Student: The target is a bacterial DUF192 domain-containing protein: MHRFSVEVMRTDADRSRGLMYRRSMAADHGMLFDFERTEPVSMWMKNTYLSLDMLFIRADGLIARIAAETEPLSTAIIPSGEPVLAVLELNAGTAARLGLRTGDRVEHPLFRKGR

The starting binder is a nanobody: EVQLVESGGGLVQPGGSLRLSCAASGFSLSLFGSIHWVRRAPGKGEELVARIDLFDGDTYYADSVKGRFTISADISKNTAYLQMNSLRVEDTAVYYCARLNGYGASDYSIEYLDHWGQGTLVTVSS

Computed backbone of the complex, before any changes:
Amino acid sequence: MHRFSVEVMRTDADRSRGLMYRRSMAADHGMLFDFERTEPVSMWMKNTYLSLDMLFIRADGLIARIAAETEPLSTAIIPSGEPVLAVLELNAGTAARLGLRTGDRVEHPLFRKGR
Amino acid sequence: EVQLVESGGGLVQPGGSLRLSCAASGFSLSLFGSIHWVRRAPGKGEELVARIDLFDGDTYYADSVKGRFTISADISKNTAYLQMNSLRVEDTAVYYCARLNGYGASDYSIEYLDHWGQGTLVTVSS
């Protein structure tokens, strides 16, 4: 079990800005993007100086994809590959250091929805 | 329901101008970061013509249209526009507006555009 303090991004403005312009993020912190519906989503690194690990998370909390060590400032599309509810952004290298893999479970109230 | 509806196409002489509109419904243009104009000329594949990043207003244009076309958006009307000036016969195509679900752009790729309008025909002919 690995614990992170997360900012949850729920509005258009918050999600669009994300971690743009941030110079640092604590090793035990992350940003959780709540897209509110399960759909294929894409992310980018526009205006983002920090390299990140992006965890694409299904509505049931399972990691569908990990895009590790993203390229700062890139506007290239980073796709989820399948429908997801959320994306968790962590400092680059966190997934490798903690051994996080697709199929691992992320625990957060966002993912405890009924059928 | 997410919808994009293009309008403003028609027949125009070389050197003329048209303004295309893309009315969005079922979502706010600010939600998804970017709106794209894509064209499909007869016998050719899709070409990304222009993109506007709605967070900060950054734009991209294909080299073939730079200096002649201008993409814009009016968030209050939930509508994007493509102003096309100095039109050439080569600009004849069906023009579509399209979006990602999420963020990202490739200056040359339409691969992840998942919502498209029906298209509007632009014919440039003498």

Numbering each chain sequentially, with no antibody scheme, how does the binder sit?

Tutor: All structures and binding effects here are computed, not measured. In the binder's CDR3, Tyr103 lies among target Arg15, Ser16, Phe35, Met43 and Trp44, and Asn101 hydrogen-bonds to target Glu39, Pro40 and Ser42. Binder Leu100 and Tyr112 rest on target Ile77. CDR2 offers Asp53, Asp56 and Asp58 to target Lys46 and Phe55 to target Met20, while Leu31 in CDR1 touches target Asp12.

Student: What happens with the binder substitutions Leu31Phe, Phe32Tyr and Ala105Met?

Tutor: The mutant underperforms in silico, so the start remains the running best. Originally, Leu31 touches target Asp12, Ala105 pairs its backbone with target Thr75, and Phe32 has no stable partner. The mutant cannot be placed reliably, so contacts cannot explain the decline.

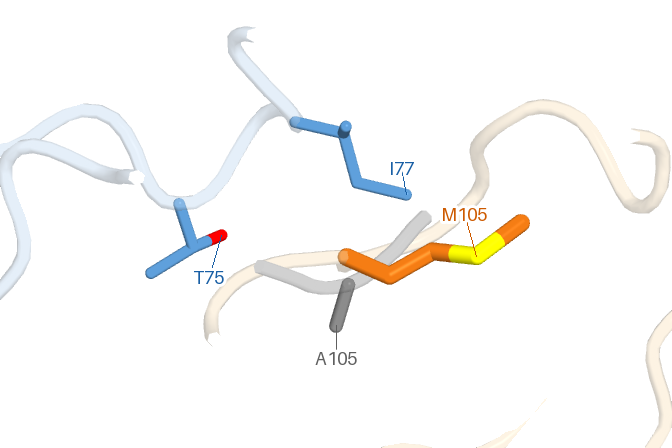
Ala105Met near target Thr75 and Ile77, with the old side chain gray, the new one orange and target residues blue. Throughout, dashed lines are the polar contacts of just the one model drawn; a bond that most other predictions lack is treated as absent in the text.

Student: And Phe32Tyr and Ala105Met with Asp114Phe?

Tutor: The modelled interaction gets much stronger, making this the running best. Met105 keeps the backbone bond to target Thr75 and adds packing against target Trp44 and Thr75. Asp114 only grazes target Pro40, whereas Phe114 lies against target Glu39 and Pro40. Tyr32 makes no consistent contact. Larger nonpolar side chains plausibly bury more surface, outweighing the loss of Asp58's salt bridge and Asp53's contact with target Trp44, though no substitution is tested alone.

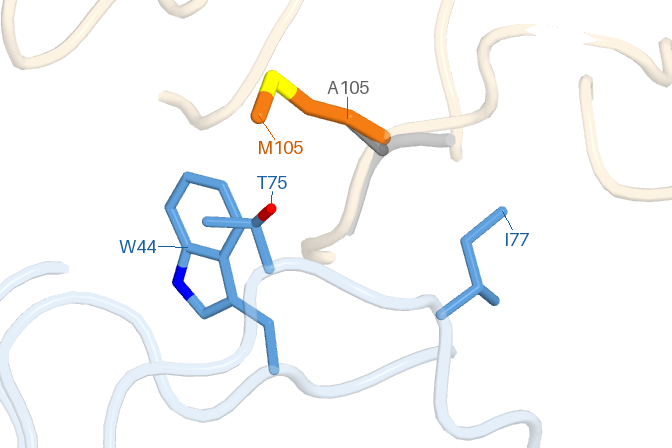
Ala105Met with target Trp44, Thr75 and Ile77.

Student: What about Gly33Phe and Asn101Leu?

Tutor: This mutant badly underperforms the running best in silico and has no dependable pose. Leucine cannot reproduce Asn101's side-chain hydrogen bonds to target Glu39 and the Pro40 backbone. Phenylalanine may also crowd the spot where Gly33 brushes target Trp44.

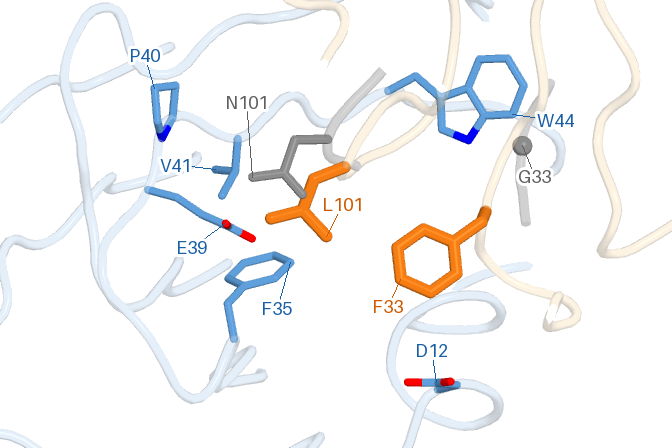
Asn101Leu and Gly33Phe with target Glu39, Pro40 and Trp44.

Student: How do Leu31Phe and Ser34Ala fare?

Tutor: They outperform the running best in silico and are carried forward. Like leucine, Phe31 touches target Asp12 and Ala13 and hydrogen-bonds through its backbone to target Ser16. Position 34 has no regular partner either way. Binder Tyr103 and Met105 each lose a backbone hydrogen bond, so the contacts don't explain the gain. Leu31Phe also appears in the first mutant, which suggests its companions matter.

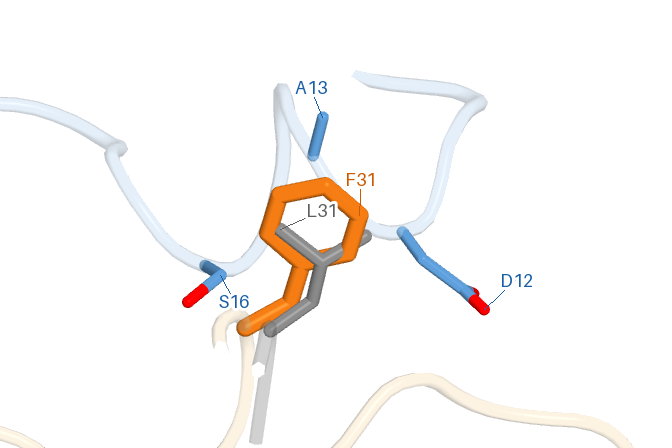
Leu31Phe with target Asp12, Ala13 and Ser16.

Student: What do Asn101Val, Tyr103Phe and Phe114Arg do?

Tutor: They make the modelled interaction much weaker. Val101 touches target Glu39 and Val41 but lacks asparagine's side-chain hydrogen bonds. Phe103 keeps the ring's packing without the bond to target Ser16's backbone, and Arg114 retains target Pro40 but loses Glu39. Backbone pairing with target Ser42 survives, so side-chain losses are the likelier cause.

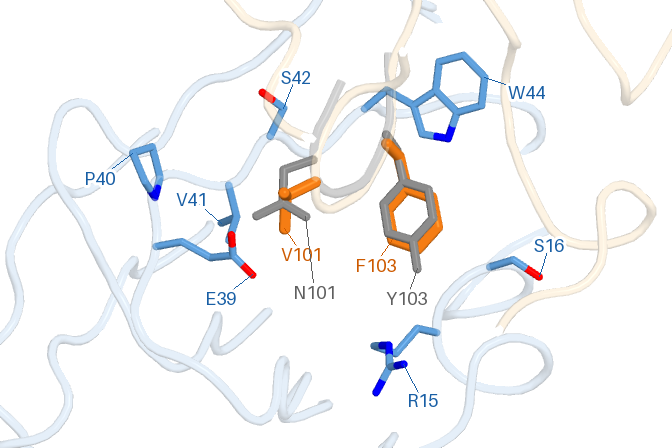
Tyr103Phe and Asn101Val with target Ser16, Glu39, Val41 and Ser42.

Student: And Phe27Asn, Tyr103Leu and Phe114Leu?

Tutor: In silico, the mutant underperforms by a wide margin. Leu103 loses target Phe35 and the Ser16 hydrogen bond, while Leu114 loses target Glu39. Asn27 gives up a faint contact with target Asp12, and binder Met105 leaves target Thr75. The leucines may fill these surfaces less well than rings do.

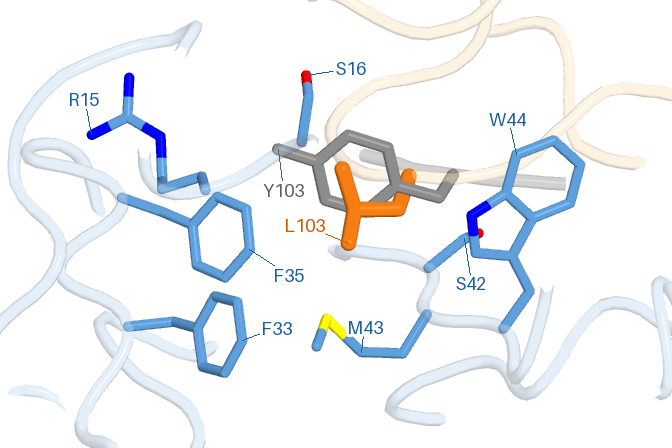
Tyr103Leu with target Arg15, Ser16, Phe35, Met43 and Trp44.

Student: What comes of Asp56Gln with Ser106Trp?

Tutor: A far weaker modelled interaction, with no trustworthy placement. Neutral glutamine cannot keep Asp56's salt bridge to target Lys46, and tryptophan may not fit where Ser106 skims target Ile77. Either could be responsible.

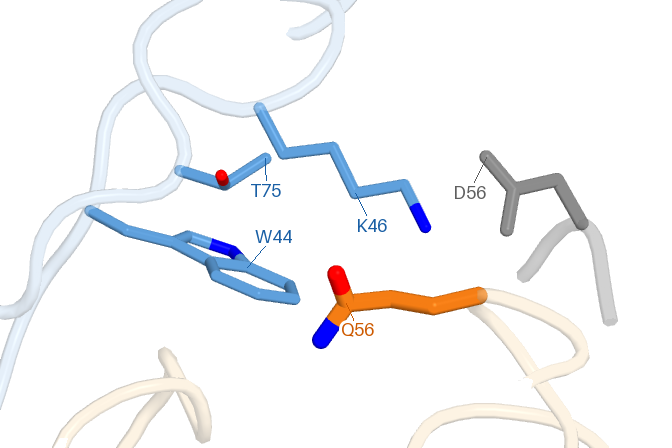
Asp56Gln with target Trp44, Lys46 and Thr75.

Student: How about Phe31Ser and Phe114Leu?

Tutor: That pair underperforms heavily in silico. Ser31 only grazes target Asp12 and Ser16, giving up phenylalanine's packing. Binder Tyr32, which engages target Asp12 in the running best, lets go, and Phe55 loses target Trp44. New hydrogen bonds from binder Tyr103 and Met105 do not compensate. Since Leu114 keeps target Glu39 and Pro40 here, a loosened CDR1 is a reasonable suspect.

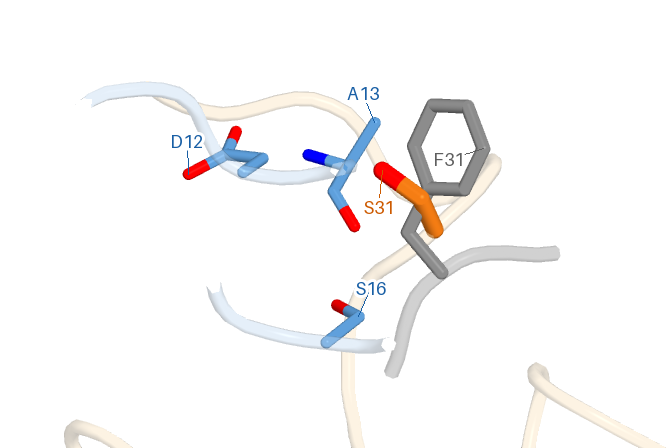
Phe31Ser with target Asp12, Ala13 and Ser16.

Student: What happens with Phe31His, Tyr103Leu and Met105Ser?

Tutor: The modelled interaction gets much weaker. His31 keeps the backbone bond to target Ser16 but no longer covers target Asp12 and Ala13. Leu103 loses target Arg15, Phe35 and the Ser16 hydrogen bond, Ser105 scarcely reaches target Trp44, and Tyr32's bond to target Asp12 disappears. Extra backbone bonds to target Ser42 apparently cannot replace so much packing.

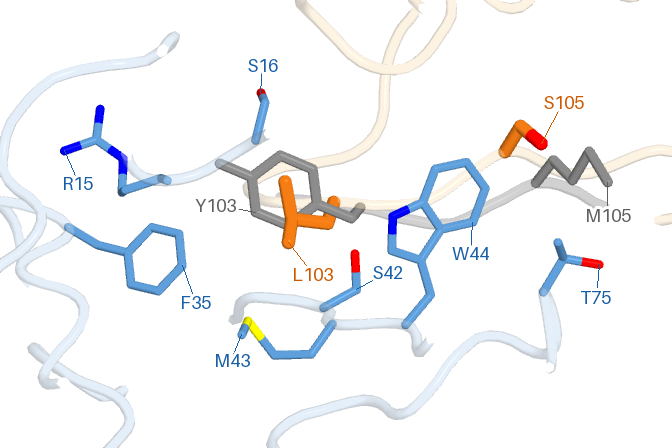
Tyr103Leu and Met105Ser with target Arg15, Phe35, Trp44 and Thr75.

Student: And Phe27Lys, Asn101Ile and Tyr103Ser?

Tutor: This mutant greatly underperforms in silico, and its position is uncertain. Phe27 hardly meets target Asp12, so the CDR3 substitutions seem likelier causes: isoleucine removes Asn101's hydrogen-bonding amide, and serine removes the ring lying against target Phe35, Met43 and Trp44.

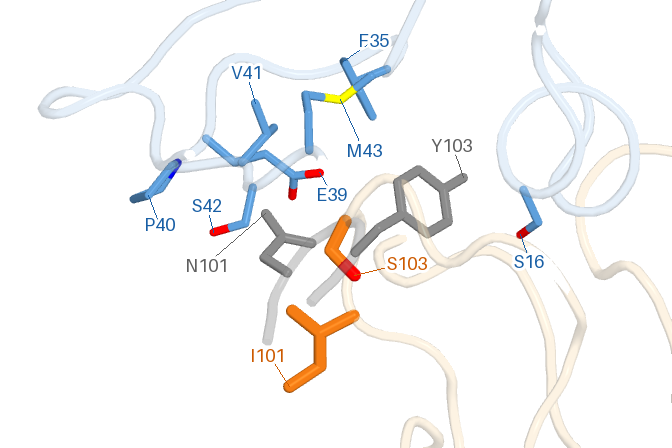
Tyr103Ser and Asn101Ile with target Ser16, Phe35, Glu39 and Pro40.

Student: What about Asp56Glu and Tyr103Trp?

Tutor: The modelled interaction is about unchanged, so the running best stays. Glu56 preserves the salt bridge to target Lys46 and also leans on it. Trp103 keeps tyrosine's packing partners but not its hydrogen bond to target Ser16. Elsewhere, binder Phe31 loses its bond to that serine, while binder Leu100, Asn101 and Met105 gain contacts. With charge and aromatic character conserved, gains and losses may cancel.

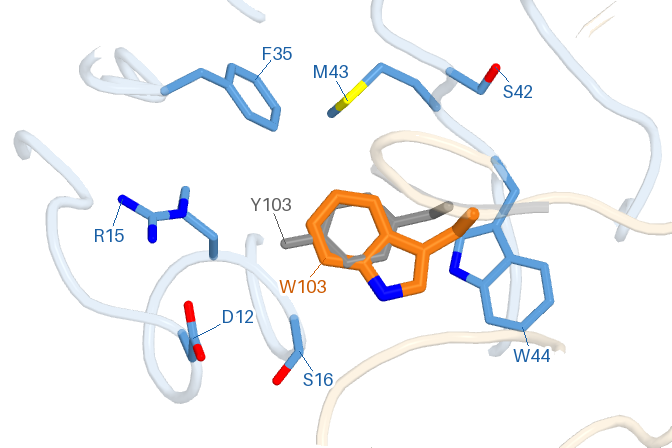
Tyr103Trp with target Arg15, Ser16, Phe35, Met43 and Trp44.

Student: How does Tyr103Phe do with Gly104Arg?

Tutor: It underperforms severely in silico, with no reliable pose. Phenylalanine lacks the hydroxyl that bonds to target Ser16's backbone. Gly104 lightly touches target Trp44 and Ile77, and arginine there might crowd the interface or restrict the loop's shape.

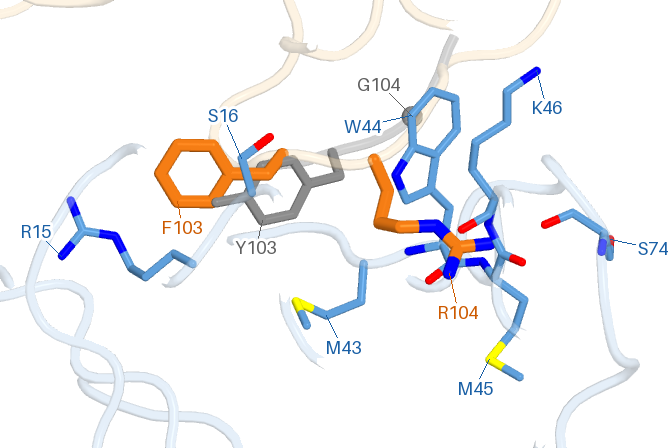
Tyr103Phe and Gly104Arg laid onto the running best's pose, with target Ser16, Met43, Trp44 and Lys46.

Student: And Tyr32Val with Asp56Lys?

Tutor: The modelled interaction becomes far weaker, and no convincing arrangement emerges. Valine has neither the ring nor the hydroxyl that Tyr32 presents to target Asp12. Lys56 puts a positive charge where an acid pairs with target Lys46, probably turning attraction into repulsion.

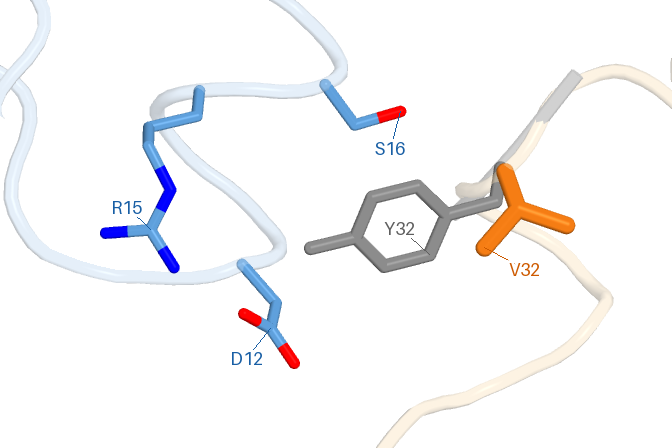
Tyr32Val laid onto the running best's pose, with target Asp12, Arg15 and Ser16.

Student: What do Phe31Leu and Phe55Val give?

Tutor: A much weaker modelled interaction. Phe55 spans target Met20, Trp44 and Lys46, whereas Val55 reaches only the lysine, so it seems too short for this patch. Leu31 still touches target Asp12 and Ala13 but loses the backbone bond to target Ser16, and Tyr32 stops packing against target Asp12.

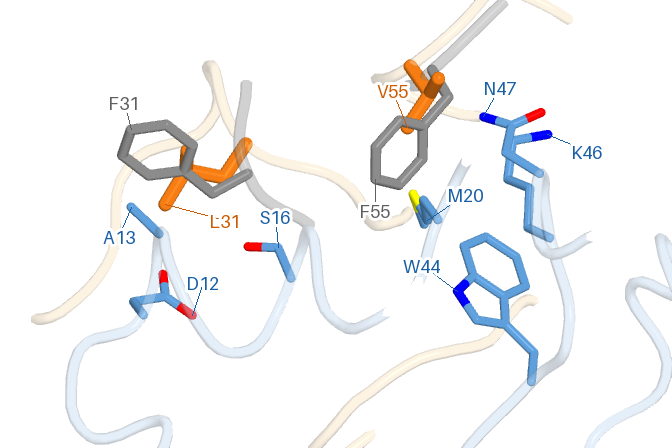
Phe55Val and Phe31Leu with target Asp12, Ala13, Met20, Trp44 and Lys46.

Student: What about Phe31Ile, Gly33Met and Phe55Arg?

Tutor: The mutant underperforms markedly in silico and cannot be placed with confidence. It removes Phe31's ring from target Asp12 and Ala13 and adds bulk where Gly33 brushes target Trp44. Arginine also replaces Phe55's ring beside target Lys46, where like charges could repel.

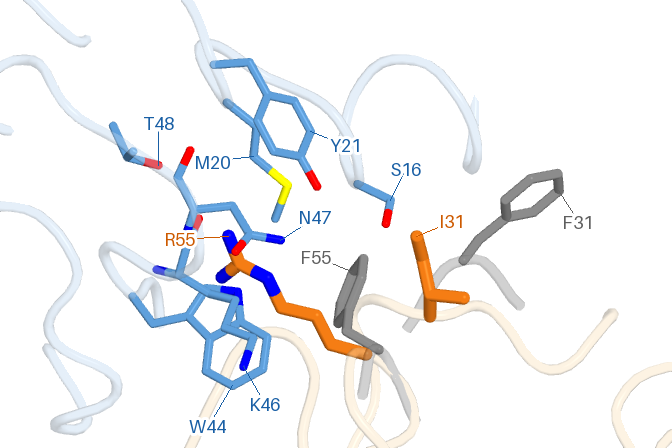
Phe55Arg and Phe31Ile laid onto the running best's pose, with target Ser16, Met20, Trp44 and Lys46.

Student: Which design is best overall?

Tutor: The one carrying Leu31Phe, Phe32Tyr, Ser34Ala, Ala105Met and Asp114Phe. It far outperforms the start in silico, although its interface is predicted with only moderate confidence.

Its sequence is: EVQLVESGGGLVQPGGSLRLSCAASGFSLSFYGAIHWVRRAPGKGEELVARIDLFDGDTYYADSVKGRFTISADISKNTAYLQMNSLRVEDTAVYYCARLNGYGMSDYSIEYLFHWGQGTLVTVSS

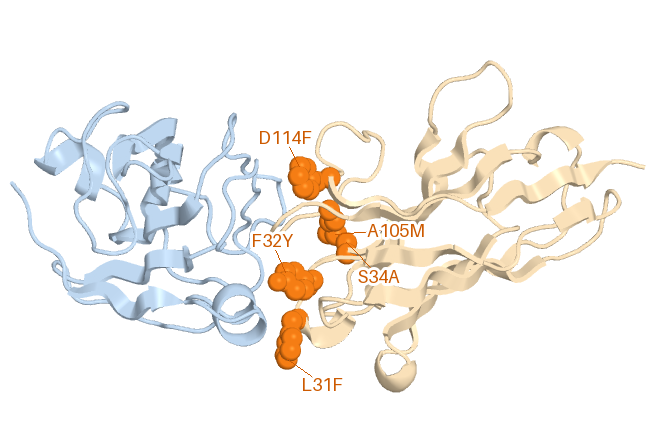
The final complex, with the target pale blue, the binder pale orange and side chains that differ from the start as orange spheres.

Student: So what does this target want from a binder?

Tutor: The substitutions come in groups, so each preference is an inference. In CDR3, the predictions favor a large aromatic at 103, tyrosine or perhaps tryptophan, against target Arg15, Ser16, Phe35, Met43 and Trp44. Beside it they favor Asn101, whose amide bonds to target Glu39 and the Pro40 backbone. Hydrophobic side chains extend the footprint: Met105 on target Trp44 and Thr75, and Phe114 on target Glu39 and Pro40. Binder Leu100 and Tyr112 cover target Ile77 but are never varied.

In the other loops, the predictions favor the rings of Phe31 and Tyr32 around target Asp12, Phe55 across target Met20 and Trp44, and either acid at 56, joining binder Asp53 at target Lys46.

They disfavor mutants that shrink those aromatics, make 101 hydrophobic, put a neutral or positive residue at 56, or add bulk at binder Gly33, Gly104 or Ser106.